# Substitutions in a nanobody against an Imperialibacter SiaC family protein

The starting design is a 125-residue nanobody that the model cannot place reliably on its target, a SiaC family regulatory phosphoprotein domain-containing protein from Imperialibacter (possibly just one domain of it). All structures and binding effects here are computed, not measured in a laboratory.

Target: MEKVYIQATDYTPFVYFDPSTGLIELKGNSNPANSNSFYQKFIVELDEYVTHESGGLTANLSFHYFNTSSSKCIFNMLKKLHKMQEAGRCVTINWYYLEEDEEMREVGEDFSDILHMNFNFITIAA

Starting nanobody: DVQLVESGGGLVQPGGSLRLSCAASGRTFSRYAMGWFRQAPGKAREFVVAISNDGDTDDAVSLEGRFTISRDNAKNTVYLQINSLRPEDTAVYYCASTRRLLWFAIRNGGYVDYWGQGTLVTVSS

This is the structural model for those sequences.
């Protein structure tokens, strides 16, 4: 397992995964030309962590926007975290959103409902 | 205040093909993901296939690609092409819609905003 670090652009988010501390951070806008290709390295390393380690994981998710193809990639990531949680590992999901962004709050609530996972919903002041 | 009206159902022979249509009224169709479900006599309603507002699709693996969804945003219509029809495909077919970003969750039925009234497809020799 290797650390993943992808710097944000105008169209793609910051992506950080540190397997040594069990930390995921996704931040910014997700509108890549090919969402599967963009997230592939991160998903591969996360799969290896889920399979070969026993530690927990904290995910800090702070999107301003993501398109429908990114939503499937994010959902698949969260499914892996849900499987970790079902296996008794400690999983913490922090969903950050701007106070006035009701749509982003609703998206987080939809993920939480669909996956039957508890999220911490944290506002960011404008 | 969105109405979904299915059409195109009927009696077909095994091995045949059929195209169902779902016409939407009311709100802007292009913002909605659409899906097809079916309910055979005495069975629970089951997911068939869905399409996002921008054309990405999600289908039930057990149907082996025989069911293809498409949409025409200019006509506010979604279509279901059913190929290689089998007797077990006999069911009432329902159109469904959702405005949620997580459109693929429509397969669970819990995120459907609007349902149509259904169109009957009967497959018999």
């Amino acid at each position: 397992m290797e650390k993943v670090y992808i710097q944000a652009t105008d169209y793609t988010p910051f992506v950080y995964f540190d397997p040594s501390t069990g930390l995921i951070e996704l931040k910014g806008n997700s509108n890549p030309a090919n969402s599967n290709s963009f997230y592939q390295k991160f998903i591969v390393e996360l799969d290896e962590y889920v399979t070969h380690e026993s530690g927990g994981l904290t995910a800090n998710l702070s999107f301003h926007y993501f398109n429908t193809s990114s939503s499937k990639c994010i959902f698949n990531m969260l499914k892996k975290l849900h499987k970790m949680q079902e296996a008794g590992r400690c999983v913490t999901i922090n969903w950050y959103y701007l106070e006035e962004d009701e749509e982003m709050r609703e998206v987080g609530e939809d993920f939480s409902d669909i996956l039957h996972m508890n999220f911490n919903f944290i506002t960011i002041a404008a | 205040d969105v109405q979904l009206v299915e059409s195109g159902g009927g009696l077909v022979q095994p091995g045949g093909s059929l195209r169902l249509s779902c016409a939407a009224s009311g709100r802007t169709f292009s913002r909605y993901a659409m899906g097809w479900f079916r309910q055979a006599p005495g069975k629970a309603r089951e997911f068939v296939v869905a399409i996002s507002n921008d054309g990405d699709t999600d289908d039930a693996v057990s149907l082996e690609g025989r069911f293809t969804i498409s949409r025409d945003n200019a006509k506010n219509t979604v279509y279901l092409q059913i190929n290689s029809l089998r007797p077990e495909d006999t069911a009432v077919y329902y159109c469904a819609s959702t405005r949620r970003l997580l459109w693929f969750a429509i397969r669970n039925g819990g995120y459907v905003d609007y349902w149509g009234q259904g169109t009957l497809v009967t497959v018999s020799s």

Numbering runs sequentially along each chain. Each mutant is built on, and compared with, the best design so far, called the working design.

## L101→Q

Relative to the starting design, L101→Q is predicted to bind about the same. Neither leucine nor polar glutamine at this CDR3 position gives a dependable pose, so the starting design stays.

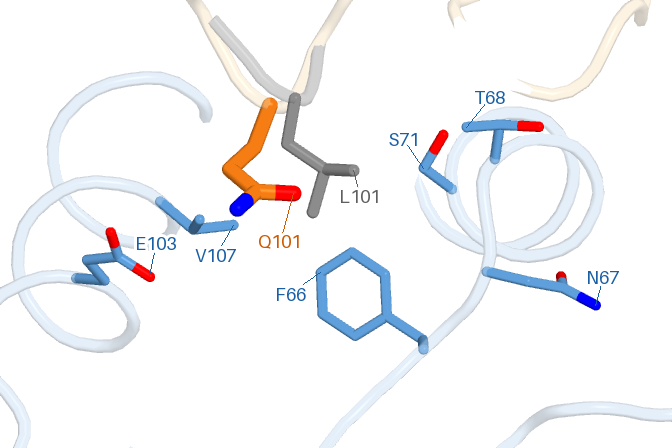
L101→Q near target T68, E103 and V107, with the old side chain gray, the new one orange and target residues blue. Each close-up shows one of several predicted models, with close polar atoms joined by dashes; some don't hold up in repeat predictions, and the text doesn't count them.

## D54→E

The D54→E form is predicted to perform far better and becomes the working design. The nanobody now docks convincingly, with this CDR2 glutamate packing against target T68 and hydrogen-bonding to its side chain and backbone. The charge is unchanged, so the extra methylene probably supplies reach that aspartate lacks.

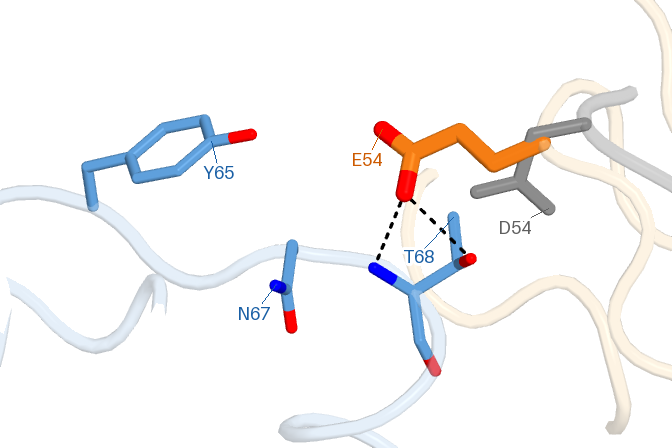
D54→E with target Y65, N67 and T68.

## E54→S + R100→K + L101→R

This variant performs worse in the model and is dropped. Serine makes no lasting contact, and binder S52 and D56 lose hydrogen bonds to target T68 and S69 respectively. In CDR3, K100 trades arginine's salt bridges with target E106 and D110 for one with D113, while R101 pairs with target E103 and E106. The new charge pairs apparently cannot offset the losses.

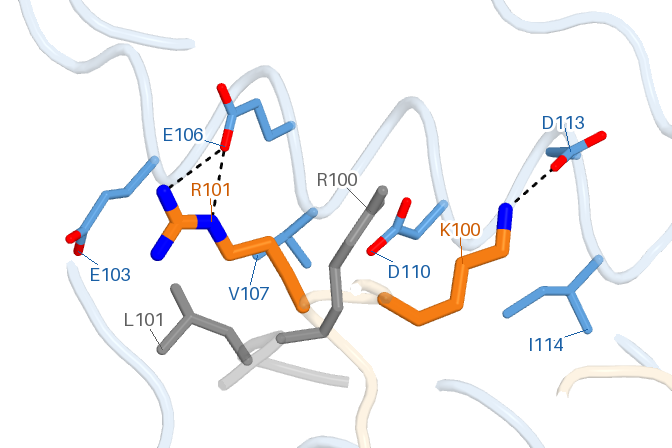
R100→K and L101→R with target E103, E106, D110 and D113.

## D56→Y + T57→R + D58→W

Modeling suggests a large loss of affinity, with no reliable pose left. In the working design, which stays, D56 hydrogen-bonds to target T68 and the S69 backbone, T57's backbone bonds to target K72, and D58 forms a salt bridge with that lysine. Bulky replacements that remove negative charge plausibly suit this polar patch poorly.

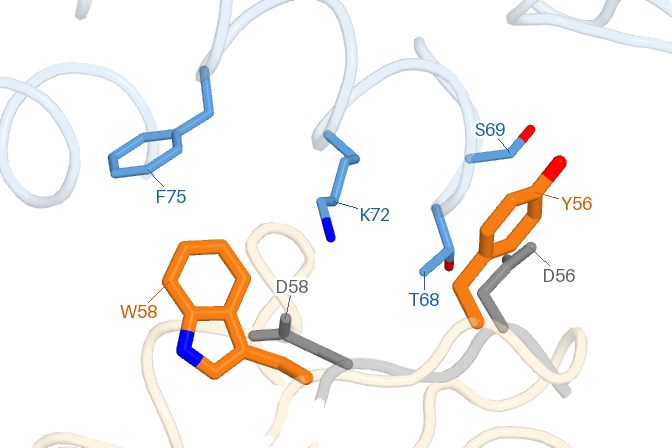
D56→Y and D58→W with target T68, S69, K72 and F75.

## N108→K + G109→E

Given these CDR3 substitutions, the nanobody is predicted to bind better, and both carry forward. N108 only grazes target I114, whereas lysine packs against it, presumably through its hydrocarbon stem. Binder A105 loses its packing there, and position 109 has no stable contact before or after. Neither substitution can be credited alone.

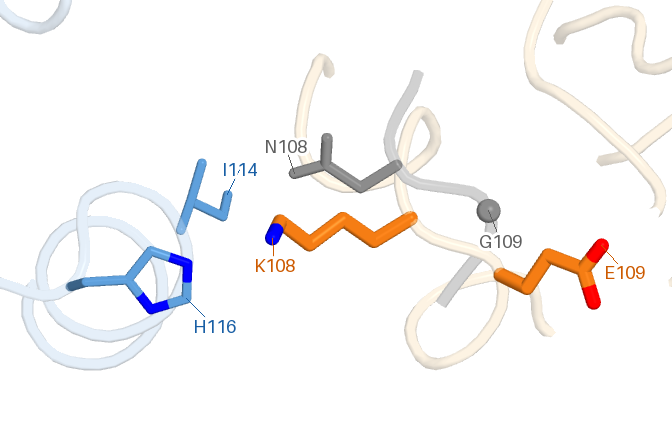
N108→K and G109→E with target I114 and H116.

## E54→D + E109→S + Y111→F

Predicted binding deteriorates sharply, so the working design stays. D54 still touches target T68 but loses the hydrogen bonds, again suggesting insufficient reach. In CDR3, phenylalanine lacks the hydroxyl for Y111's bond to target D113 and packs on I114 instead. Position 109 still has no regular partner.

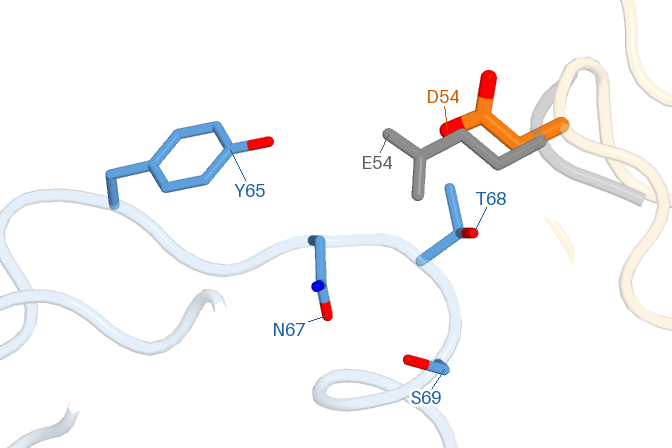
E54→D with target Y65, N67, T68 and S69.

## D58→Q + R100→G

Relative to the working design, this pair is expected to bind far worse and is discarded. No dependable pose remains. D58 only brushes target K72 at this stage, while R100 packs against and forms salt bridges with target E106 and D110. Losing the arginine is therefore the likelier cause, and glycine may also loosen the loop.

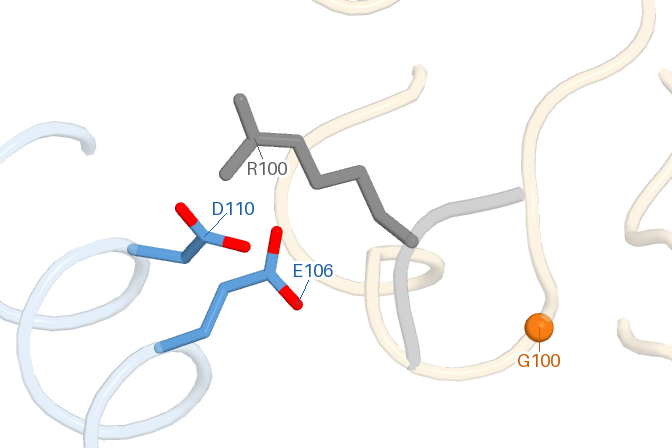
R100→G laid onto the earlier design's pose, with target E106 and D110.

## L101→Q + A105→L + I106→L

This form is predicted to perform better and becomes the working design. A105 hardly reaches target I114, but leucine packs on both I114 and D110 along the helix. Q101 keeps the contact with target V107 and gives up E103, while binder position 106 has no persistent contact either way.

Binder E54 and L102 gain packing on target N67 and V107 respectively, though T57 and W103 lose hydrogen bonds to target K72 and S71. Better hydrophobic coverage is a plausible explanation, but the substitutions are not separated.

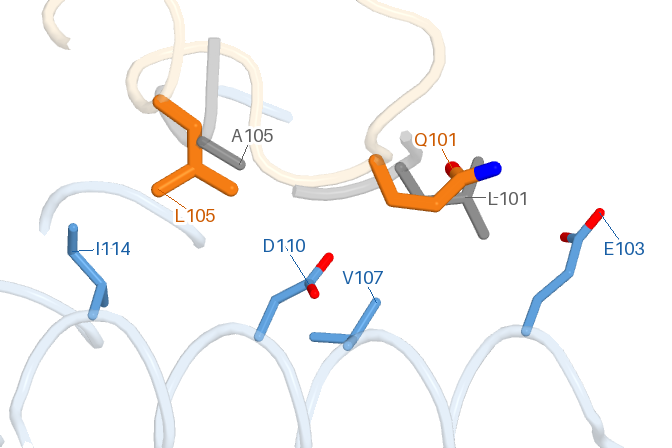
L101→Q and A105→L with target E103, V107, D110 and I114.

## L102→V

The L102→V variant performs worse in the model and is not kept. Both CDR3 side chains pack on target V107, D110 and F111, so the contacts alone do not explain the drop. Shorter, beta-branched valine may fill this largely hydrophobic site less snugly.

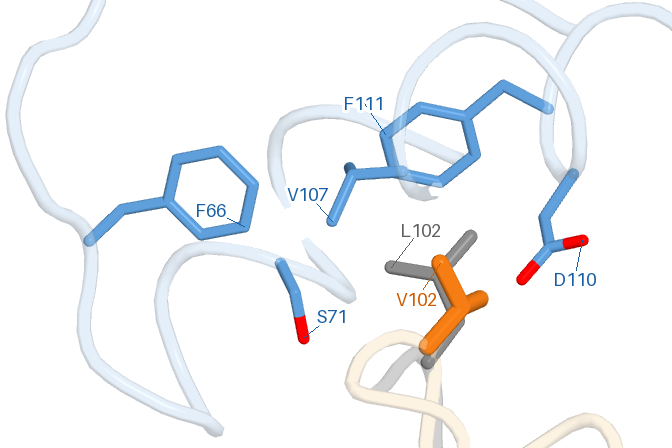
L102→V with target F66, V107, D110 and F111.

## E54→N + D56→N + L105→K

Modeling suggests that this mutant loses much of its affinity, and it is dropped. It no longer docks reliably. The asparagines remove negative charge beside target T68 and S69 and shorten position 54, while lysine puts a charge where leucine covers target I114. Any of these could contribute.

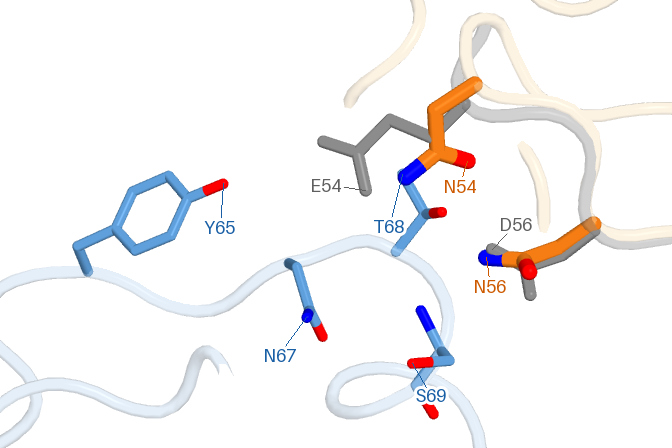
E54→N and D56→N laid onto the earlier design's pose, with target N67, T68 and S69.

## E54→D + D56→L + D58→N

With these substitutions, the nanobody is expected to bind far worse, so the working design stays. No convincing pose survives. Position 54 is shortened, leucine cannot reproduce D56's side-chain hydrogen bonding, and neutral asparagine cannot keep D58's salt bridge with target K72.

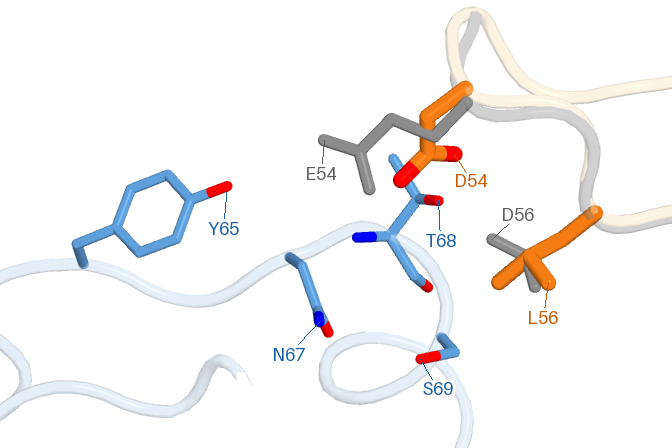
E54→D and D56→L laid onto the earlier design's pose, with target N67, T68 and S69.

## D56→E + Y111→S

Predicted binding falls steeply, and the pair is discarded. E56 packs on target S69 but loses aspartate's hydrogen bonds to T68 and S69, which suggests that charge alone is not enough here. Serine also gives up Y111's light contact with target D113 and I114.

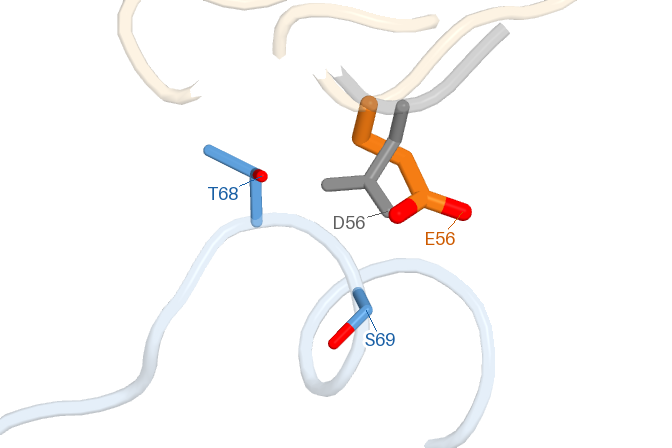
D56→E with target T68 and S69.

## D56→R + R100→K

Relative to the working design, this mutant is predicted to bind far worse and is set aside. The model cannot place it reliably. Arginine reverses the charge and adds bulk where D56 meets target T68 and S69. Lysine stays positive but lacks the broad guanidinium group that R100 offers target D110.

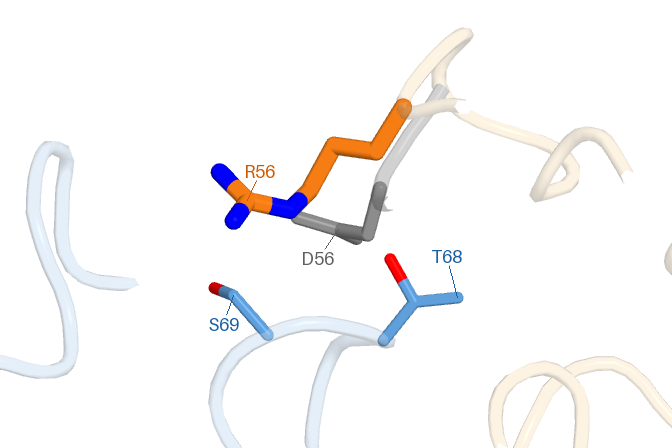
D56→R with target T68 and S69.

## E54→D + Y111→H

This form is predicted to perform far worse, with no dependable pose, and is dropped. Y111 only skims target D113 and I114, whereas E54 hydrogen-bonds to T68. Shortening position 54 is the stronger suspect, since it also reverses the substitution that first produced a convincing pose.

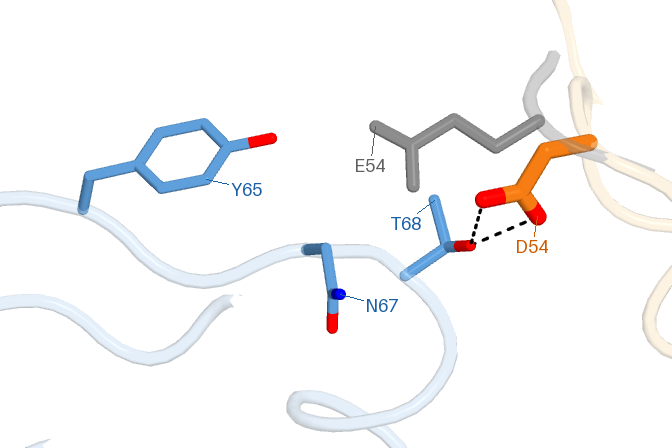
E54→D with target Y65, N67 and T68.

## R31→K + E54→Q + K108→I

This variant performs on par with the working design in the model and does not replace it. Q54 keeps the hydrogen bonds to target T68 and adds one to Y65, suggesting that length and hydrogen bonding matter more here than charge. In CDR1, K31 loses R31's salt bridge with target E103, and in CDR3, I108 only grazes target I114. Gains and losses may cancel.

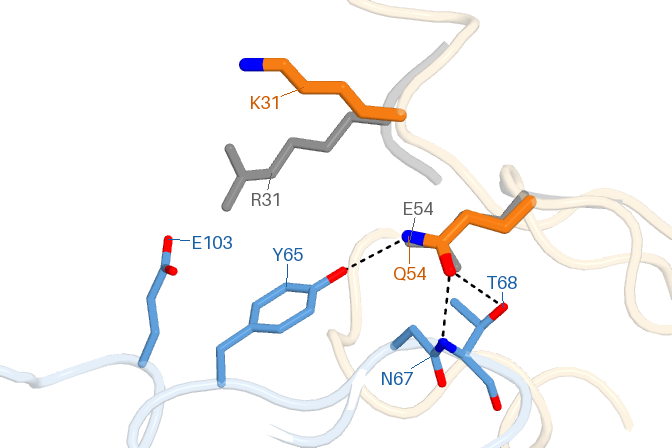
R31→K and E54→Q with target Y65, N67, T68 and E103.

## E54→Y + L102→W + W103→H

Modeling suggests a large drop in affinity, and the working design stays. The mutant has no reliable pose. Tyrosine and tryptophan may crowd the sites that E54 and L102 occupy, while smaller histidine may not reproduce W103's packing and hydrogen bond to the target T68 backbone.

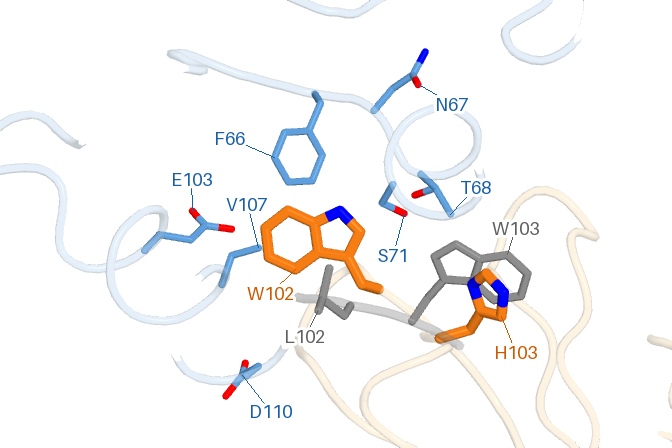
L102→W and W103→H with target T68, S71, V107 and D110.

## What this target wants from a binder

The best design carries D54→E + L101→Q + A105→L + I106→L + N108→K + G109→E. It has a confidently modeled interface and is predicted to bind far better than the start.

Final nanobody: DVQLVESGGGLVQPGGSLRLSCAASGRTFSRYAMGWFRQAPGKAREFVVAISNEGDTDDAVSLEGRFTISRDNAKNTVYLQINSLRPEDTAVYYCASTRRQLWFLLRKEGYVDYWGQGTLVTVSS

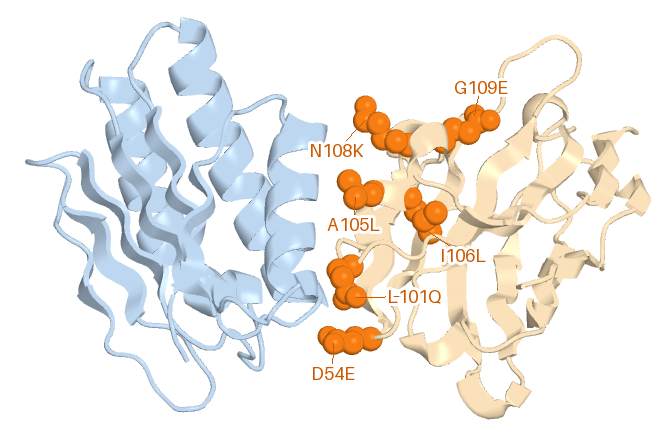
The final complex, with the target pale blue, the binder pale orange and side chains that differ from the start as orange spheres.

The predictions favor a precise polar fit around target T68 and S69, made by binder S52, E54, D56 and W103. Position 54 does best with glutamate, and glutamine appears tolerated. Position 56 seems to need aspartate, although its replacements all come with other substitutions.

Hydrophobic CDR3 side chains cover the neighboring helical surfaces: L102 on target V107 and F111, F104 (never varied) on S71, K72 and F75, and L105, joined by K108, on I114. Complementary charges complete the interface, with binder R31, D58 and R100 pairing with target E103, K72 and D110 respectively.

The predictions argue against shortening position 54 or 102 and, less directly, against replacing D56 or R100 or putting large aromatics into these CDR2 sites.